Student: The target is an S-protein homolog from Phaseoleae.

Target sequence: MVSILYLLLTMVLGMQVKGIDGGVVAFEAKDGLFPSKVLIEMMNFIEKEHLIVHCKDKHHDLGAHTINTGETYSFVVTPNVFAKVTLYFCKFYLGSSSHYFDIYRQDRDNCPGHDCYWGIFEDGLCRLNLKSRQCYGWNEN

Starting binder: MDEEEAERAEREYKEAMKDLKELFKDEVEKARRRKRERGDDGDGGRPTKKDLLVAFRRAMRRLAERVGSEELYRRVQREFMLENFDYIMSAQ

A model of the two together, with the target as the first chain:
């Protein structure tokens, strides 16, 4: 009697209950369970130089991070639940030059499975986990 | 750009993508061999995500020696990664 309501709640919320039936049941976020969280992951495909990335939004400064060729850097974003206004932007240092890119715009970005994977190239960035091609040049100024 | 230049660029692109596909396969096989030689073959020498990304990087460096256009190189690099991302990320 109580178990059916409990099961319905776990199915609706997409949560798994820990400790059921000999399998490992961990409380992990499944697709859509915590829709306010998105992973932003950047992969560096630029040869020859260490890439330094400094990302922030209007309230958070994530600091500078070095991404060697073939390595990644990631962070979690909690998009606004009431309006599509969340924006994270980054400055990219490429040896003697630097560029800007809006790494996450809530009104632009679809992140399947709550993941936005970006490939960083010398002339811009491309989404890696979409079937449609979405490549962008660096932000101007 | 006139129509003839665009057609030539497209043919060069298709040839470069074909070359890169073969170079990538070769670099993946080399990565598998290096794992066996190190005695790190407990998983049949299967490449990891990192191994595949390194293989892609090495294949791109070899392709760079064959193509004379930086625009072509960057286009091929992006498009190949877009086409093969799911394969690479399905590895451990």
């Amino acid at each position: 009697m109580v178990s059916i309501l409990y099961l319905l709640l776990t199915m609706v919320l997409g949560m798994q209950v820990k400790g059921i039936d000999g399998g490992v049941v961990a409380f992990e976020a499944k697709d859509g369970l915590f829709p306010s969280k998105v992973l932003i992951e950047m992969m560096n495909f630029i040869e020859k130089e260490h890439l330094i990335v400094h990302c922030k939004d209007k309230h958070h400064d994530l600091g500078a991070h070095t991404i060697n060729t073939g390595e990644t850097y990631s962070f979690v974003v909690t998009p606004n639940v009431f309006a599509k206004v969340t924006l994270y932007f980054c400055k990219f240092y490429l040896g003697s030059s630097s560029h800007y890119f809006d790494i996450y715009r809530q009104d632009r970005d679809n992140c399947p499975g709550h993941d936005c994977y970006w490939g960083i190239f010398e002339d811009g960035l491309c989404r890696l986990n979409l079937k449609s091609r979405q490549c962008y040049g660096w932000n101007e100024n | 750009m006139d129509e003839e230049e665009a057609e030539r660029a497209e043919r060069e692109y298709k040839e470069a993508m074909k070359d890169l596909k073969e170079l990538f396969k070769d670099e993946v096989e080399k990565a598998r061999r290096r794992k066996r030689e190190r005695g790190d073959d407990g998983d049949g020498g299967r490449p990891t995500k990192k191994d595949l990304l390194v293989a892609f990087r090495r294949a791109m460096r070899r392709l760079a020696e064959r193509v004379g256009s930086e625009e072509l190189y960057r286009r091929v690099q992006r498009e190949f990664m877009l086409e093969n991302f799911d394969y690479i990320m399905s590895a451990q």

Tutor: All the structures and outcomes here are model predictions, untested by experiment.

Student: The first step changes binder leucine 53 to phenylalanine, arginine 61 to glutamate, glutamine 77 to methionine and arginine 78 to valine. Arg61 and Arg78 form salt bridges with target Glu47 and Asp123, respectively. Is the variant a weaker or stronger partner?

Tutor: Weaker, the model predicts, with no reliable placement on the target. Removing positive charges beside acidic residues is a plausible cause. The starting binder remains the template, the best design so far, on which each step builds.

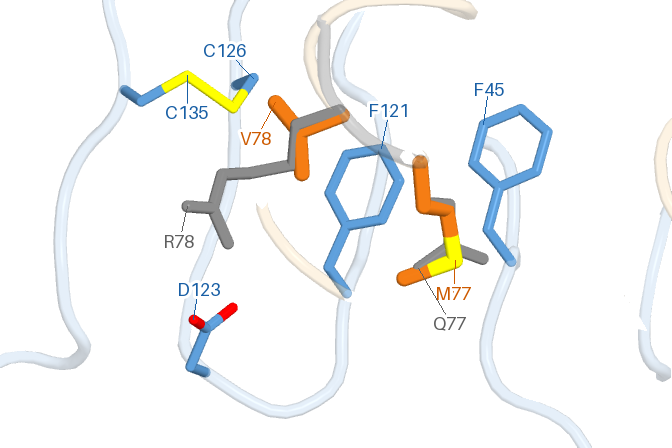
Arginine 78 to valine and glutamine 77 to methionine, overlaid on the template's pose, with old side chains gray, new ones orange, and target residues including Phe45, Phe121 and Asp123 blue. Here and below, any dashes link polar atoms that lie close in one sampled model; the discussion ignores those that don't recur across predictions.

Student: Next come phenylalanine 56 to tyrosine, glutamine 77 to valine, arginine 78 to methionine and glutamate 79 to glutamine. Phe56 rests against target Phe45, and Glu79 pairs with target Arg133. Would these hurt how the binder sticks?

Tutor: Yes, they're predicted to hurt, and the pose is uncertain. Neutral side chains at 78 and 79 cannot keep the salt bridges, which may contribute.

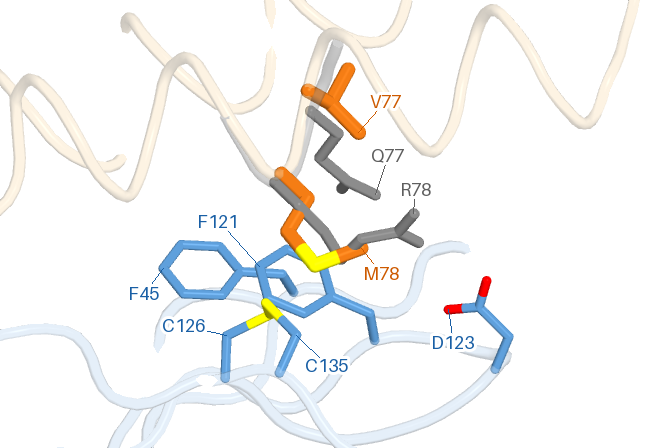
Arginine 78 to methionine and glutamine 77 to valine, overlaid near target Phe45, Phe121 and Asp123.

Student: Take arginine 61 to leucine, arginine 74 to glutamate, arginine 78 to leucine and leucine 82 to phenylalanine. Arg74 pairs with target Glu122, and Leu82 touches target Leu128 and Arg133. Tell me plainly whether this helps or harms binding.

Tutor: Harms, by prediction. No dependable pose emerges, but I suspect that stripping away arginines and adding an acid suits this acidic surface poorly.

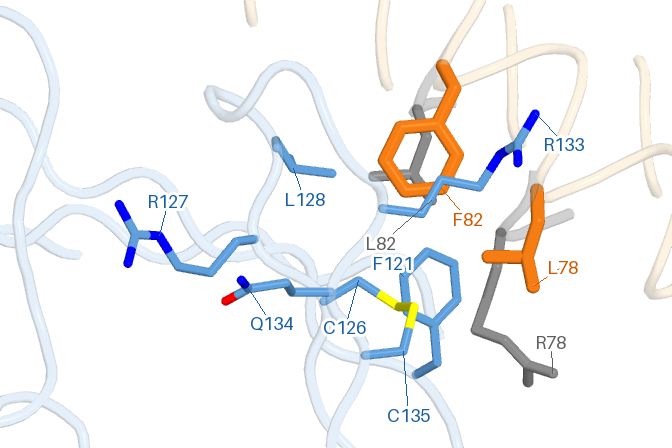
Arginine 78 to leucine and leucine 82 to phenylalanine near target Phe121, Cys126 and Leu128.

Student: What about arginine 57 to glutamate, arginine 74 to glutamate, leucine 82 to phenylalanine and phenylalanine 85 to tyrosine? Arg57 touches target Thr69 and pairs with target Glu47. Weaker or stronger?

Tutor: Weaker, it appears from the model, which cannot settle on a pose. The new glutamates could repel target Glu47 and Glu122.

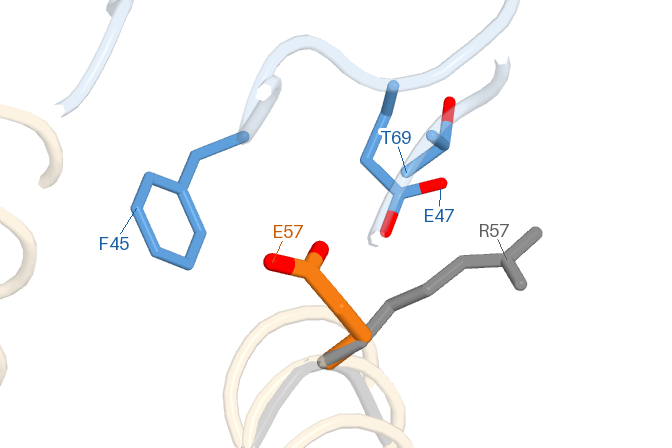
Arginine 57 to glutamate, overlaid near target Phe45, Glu47 and Thr69.

Student: Would arginine 61 to aspartate, leucine 63 to phenylalanine, glutamate 79 to lysine and phenylalanine 85 to tyrosine hurt? Leu63 has no regular target contact, while Phe85 nestles among target Met43, Tyr117, Leu128 and Asn129.

Tutor: Yes, they're expected to hurt. The new contacts are unclear, but reversing the charges at 61 and 79 may turn attraction into repulsion.

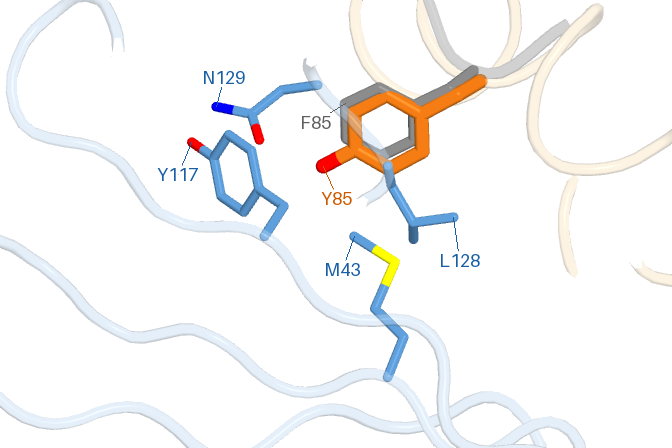
Phenylalanine 85 to tyrosine, overlaid near target Met43, Tyr117 and Leu128.

Student: Consider arginine 61 to histidine, arginine 78 to alanine and phenylalanine 85 to tryptophan. Besides its salt bridge, Arg78 lies against target Phe121 and Cys126. Help or harm?

Tutor: Harm, the prediction says, without a trustworthy pose. Alanine lacks both arginine's charge and its long packing surface, and tryptophan might crowd the site at 85.

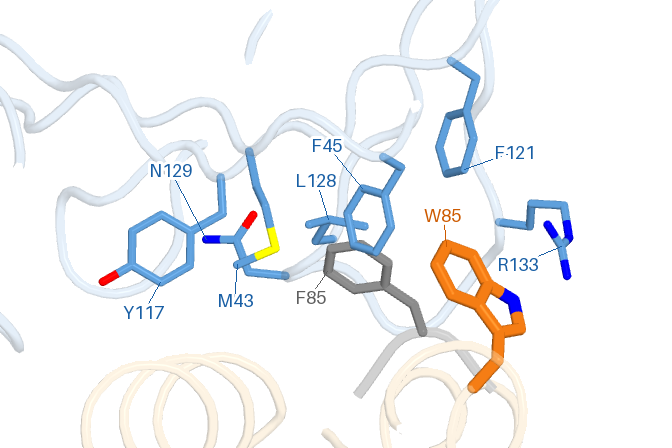
Phenylalanine 85 to tryptophan near target Met43, Tyr117 and Leu128.

Student: Now valine 54 to phenylalanine, arginine 61 to glutamate and glutamine 77 to valine. Val54 makes no lasting contact, but Gln77 hydrogen-bonds to the backbone of target Phe45 and touches target Phe121. Is this partner weaker or stronger?

Tutor: Predicted weaker, with its position unresolved. Valine's side chain cannot hydrogen-bond, and Glu61 may repel target Glu47. Either could matter.

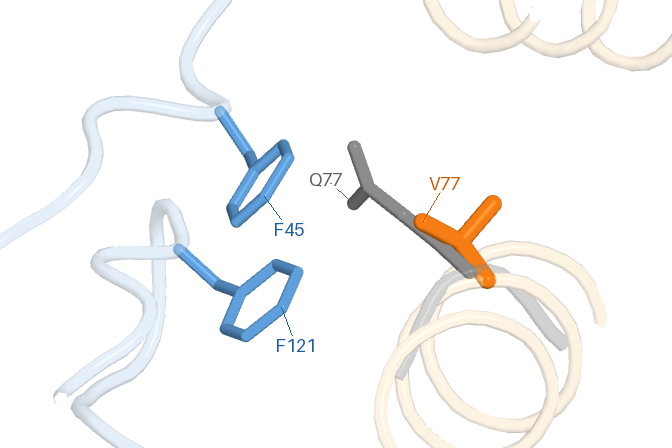
Glutamine 77 to valine, overlaid near target Phe45 and Phe121.

Student: This step has leucine 53 to asparagine, arginine 57 to tyrosine, tyrosine 73 to arginine and glutamine 77 to isoleucine. Leu53 grazes target Phe45 and Gly70, and Tyr73 just reaches target Glu47. Would binding suffer?

Tutor: Yes, it's predicted to. With no clear pose, I can only suspect the loss of Arg57's salt bridge and Gln77's hydrogen bond.

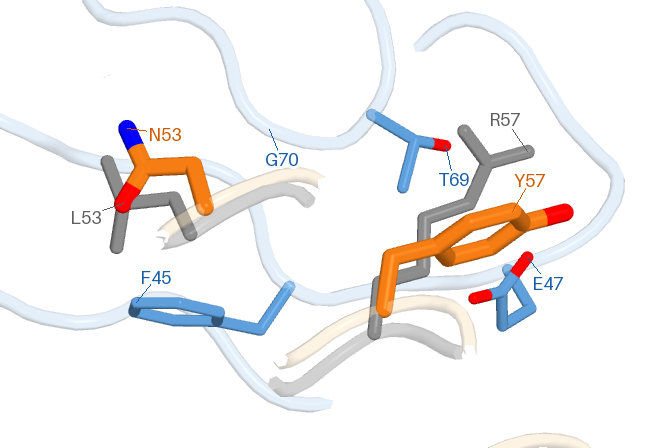
Arginine 57 to tyrosine and leucine 53 to asparagine, overlaid near target Phe45, Glu47 and Thr69.

Student: Take glutamate 70 to lysine, leucine 82 to arginine and methionine 89 to leucine. Glu70 sits near the like-charged target Glu122, and Met89 touches target Met43. Plainly, does it help or harm?

Tutor: Harms, in the model, and the placement is doubtful. Lys70 should relieve a repulsion, but Arg82 may create another beside target Arg133.

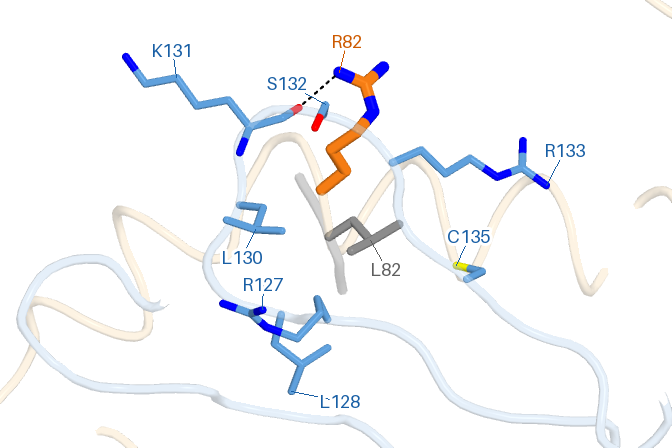
Leucine 82 to arginine near target Leu128, Lys131 and Arg133.

Student: And lysine 30 to arginine, glutamate 70 to methionine and glutamine 77 to leucine? Lys30 has no stable contact, whereas Gln77 holds the target's backbone. Weaker or stronger?

Tutor: Weaker, as computed, with no convincing pose. Leucine gives up the hydrogen bond, and removing the charge at 70 apparently doesn't compensate.

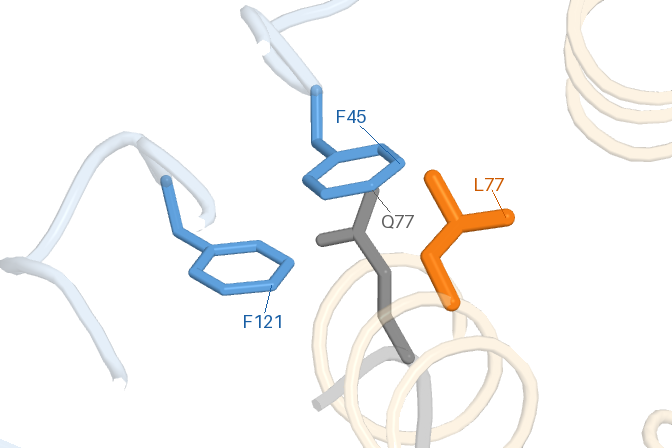
Glutamine 77 to leucine near target Phe45 and Phe121.

Student: Would glutamate 70 to tyrosine, glutamate 79 to tryptophan and methionine 89 to phenylalanine hurt? The old residues face target Glu122, Arg133 and Met43, respectively.

Tutor: Yes, they're predicted to hurt. The bound arrangement is uncertain, though losing Glu79's salt bridge while adding bulky rings may be responsible.

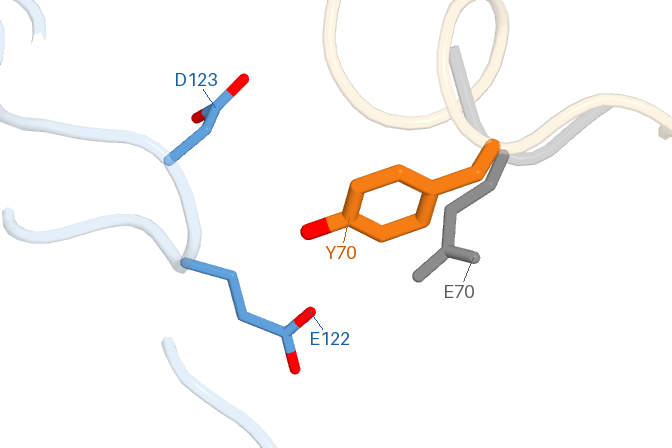
Glutamate 70 to tyrosine, overlaid near target Glu122 and Asp123.

Student: Next are aspartate 43 to glycine, serine 69 to aspartate and glutamine 77 to lysine. The first two sit in binder loops without regular target contacts, and Gln77, on helix 3, bonds to target Phe45. Tell me whether this helps or harms.

Tutor: Helps greatly, by prediction, and all three replacements enter the template. Lys77 keeps the backbone hydrogen bond and the contact with target Phe121, and adds salt bridges to target Glu47 and Glu122. The pose shifts: binder Glu70 leaves target Glu122 and pairs with target Lys48, binder Tyr73 hydrogen-bonds to target Glu47, and binder Met89 loses target Met43.

Lysine is the likeliest cause, since its long, positive side chain can donate a hydrogen bond while attracting the neighboring acids. Its effect isn't separated from the loop replacements, though.

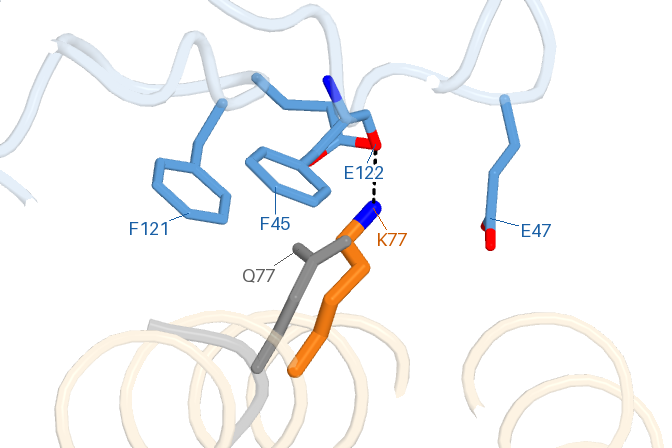
Glutamine 77 to lysine near target Phe45, Glu47, Phe121 and Glu122.

Student: On that template, take leucine 53 to methionine, arginine 74 to leucine, leucine 82 to isoleucine and phenylalanine 85 to valine. The first three touch target Met43, Glu122 and Cys126, respectively, and Phe85 meets target Tyr117, Leu128 and Asn129. Weaker or stronger?

Tutor: Much weaker, it appears, with no reliable modelled pose. Valine may be too small to fill the ring's place, and both valine and isoleucine branch near the backbone, which helices tend to disfavor.

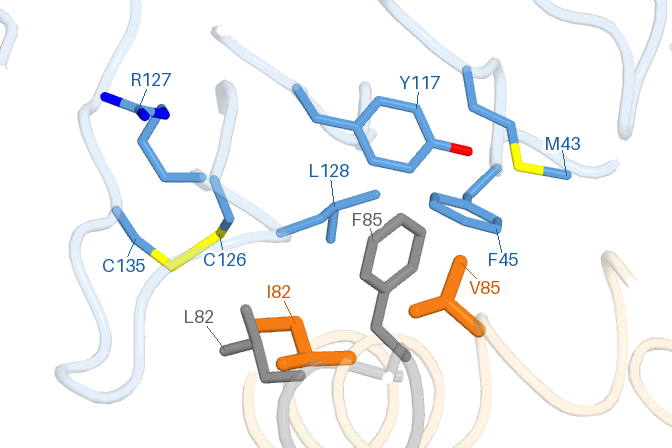
Leucine 82 to isoleucine and phenylalanine 85 to valine near target Tyr117, Cys126 and Leu128.

Student: Would glutamate 70 to leucine, tyrosine 73 to arginine, methionine 81 to tyrosine and phenylalanine 85 to glutamine hurt? Glu70 and Tyr73 hold target Lys48 and Glu47, and Met81 leans on target Phe45.

Tutor: Yes, they're predicted to hurt badly, leaving the pose undefined. Leucine cannot form the salt bridge, and the replacements at 81 and 85 probably disturb nonpolar packing.

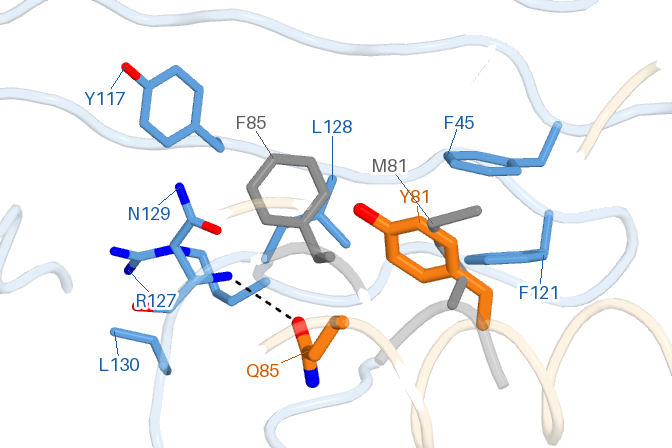
Phenylalanine 85 to glutamine and methionine 81 to tyrosine near target Phe45, Tyr117 and Leu128.

Student: Now glutamate 4 to aspartate, tyrosine 13 to phenylalanine, lysine 21 to glutamate and arginine 74 to asparagine. The first three lie on helix 1 without consistent target contacts, while Arg74 rests on target Glu122. Help or harm?

Tutor: It's predicted to help, and the template takes all four. Asn74 still touches target Glu122, the pose shifts, and binder Met81 gains contact with target Phe121. Arg74 no longer has a salt bridge to lose at this stage, so a shorter residue may let the helix settle at little cost. The helix 1 replacements could also contribute, though the contacts don't show how.

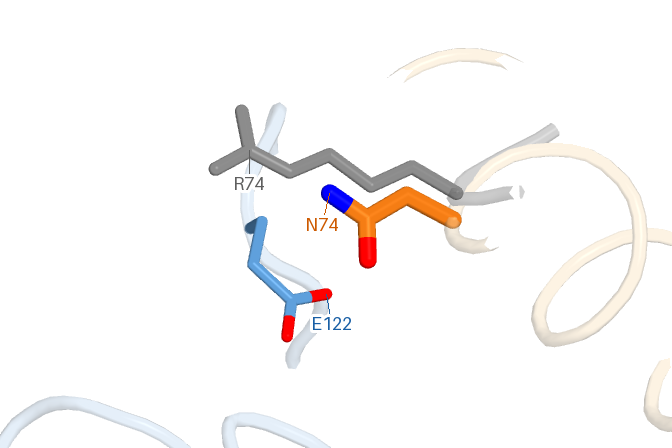
Arginine 74 to asparagine beside target Glu122.

Student: Consider glutamate 70 to threonine, tyrosine 73 to leucine, arginine 78 to lysine and methionine 89 to glutamate. The first three engage target Lys48, Glu47 and Asp123, respectively, and Met89 brushes target Tyr117. Is the variant a weaker or stronger partner?

Tutor: Far weaker, by prediction. Lys78 and Glu89 preserve the old contacts, but Thr70 and Leu73 lose theirs. Binder Lys77 also loses its bridge to target Glu47, which pairs with binder Arg57 instead, and binder Met81 leaves target Phe121. That points toward 70 and 73 as supports for the polar network, although neither is changed alone.

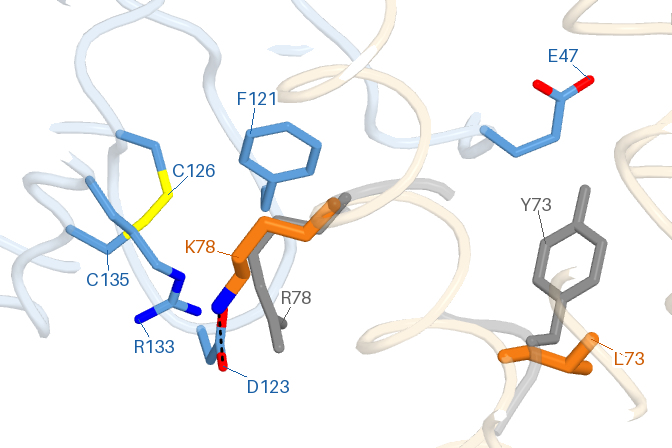
Arginine 78 to lysine and tyrosine 73 to leucine near target Glu47, Phe121 and Asp123.

Student: Would asparagine 74 to arginine, lysine 77 to threonine and glutamate 79 to isoleucine hurt? Asn74 touches target Glu122, Lys77 links target Phe45, Glu47 and Glu122, and Glu79 pairs with target Arg133.

Tutor: Yes, severely, the model predicts, and it finds no firm pose. Arg74 is tolerated in earlier templates, so I mainly suspect the short, neutral Thr77 and the lost charge at 79.

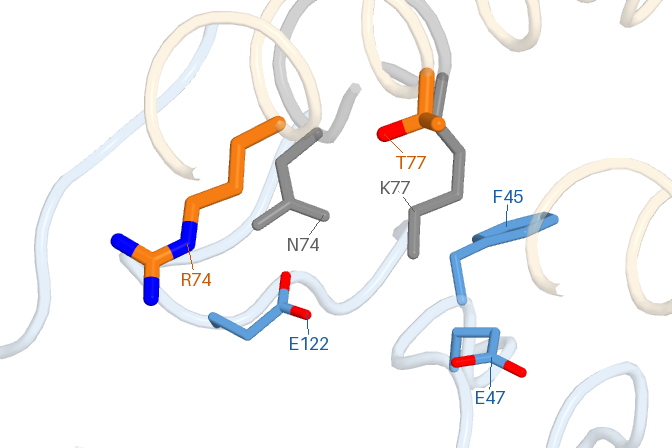
Lysine 77 to threonine and asparagine 74 to arginine near target Phe45, Glu47 and Glu122.

Student: Take aspartate 2 to glutamate, asparagine 74 to arginine, glutamate 83 to arginine and phenylalanine 85 to tyrosine. Asp2 and Glu83 lack regular contacts, Asn74 meets target Glu122, and Phe85 sits against target Tyr117, Leu128 and Asn129. Plainly, help or harm?

Tutor: Considerable predicted harm, with no dependable pose to explain it. Tyrosine's hydroxyl may fit poorly at 85, but restoring Arg74 or reversing the charge at 83 could matter too.

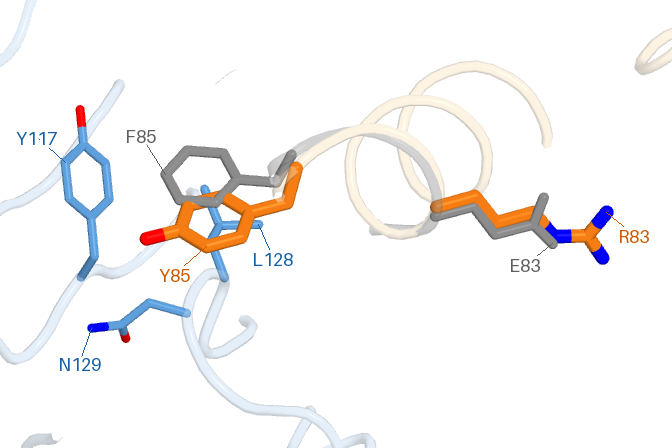
Phenylalanine 85 to tyrosine and glutamate 83 to arginine, overlaid near target Tyr117, Leu128 and Asn129.

Student: Which design comes out best overall?

Tutor: The current template, which has a confidently modelled interface and is predicted to be far better than the start. It carries Asp4, Phe13, Glu21, Gly43, Asp69, Asn74 and Lys77.

Final binder: MDEDEAERAEREFKEAMKDLEELFKDEVEKARRRKRERGDDGGGGRPTKKDLLVAFRRAMRRLAERVGDEELYNRVKREFMLENFDYIMSAQ

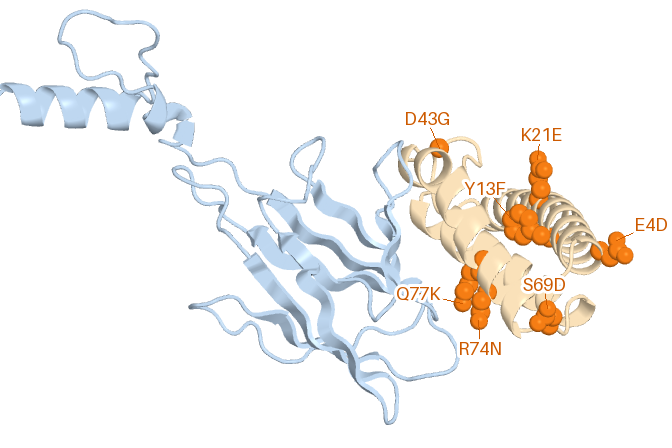
The whole final complex, with the target pale blue, the binder pale orange and side chains that differ from the start as orange spheres.

Student: So what does this target want from a binder?

Tutor: The predictions favor matched charges along helix 3. They put lysine at 77, reaching the target's Phe45 backbone, Glu47 and Glu122, and a long positive residue at 78 for target Asp123. Glutamates at 70 and 79 meet target Lys48 and Arg133. Tyrosine at 73 hydrogen-bonds to target Glu47, while neutral asparagine suffices at 74.

They also favor nonpolar packing alongside: Leu53 on target Met43, Phe56 and Met81 on target Phe45, Leu82 on target Cys126, and Phe85 against target Tyr117 and Leu128.

Because the replacements come in groups, the warnings are inferences. The predictions disfavor designs that put nonpolar or short residues at 77 or 78, aim acids at the target's acids, give up Glu70 and Tyr73 together, or replace Glu79 or Phe85.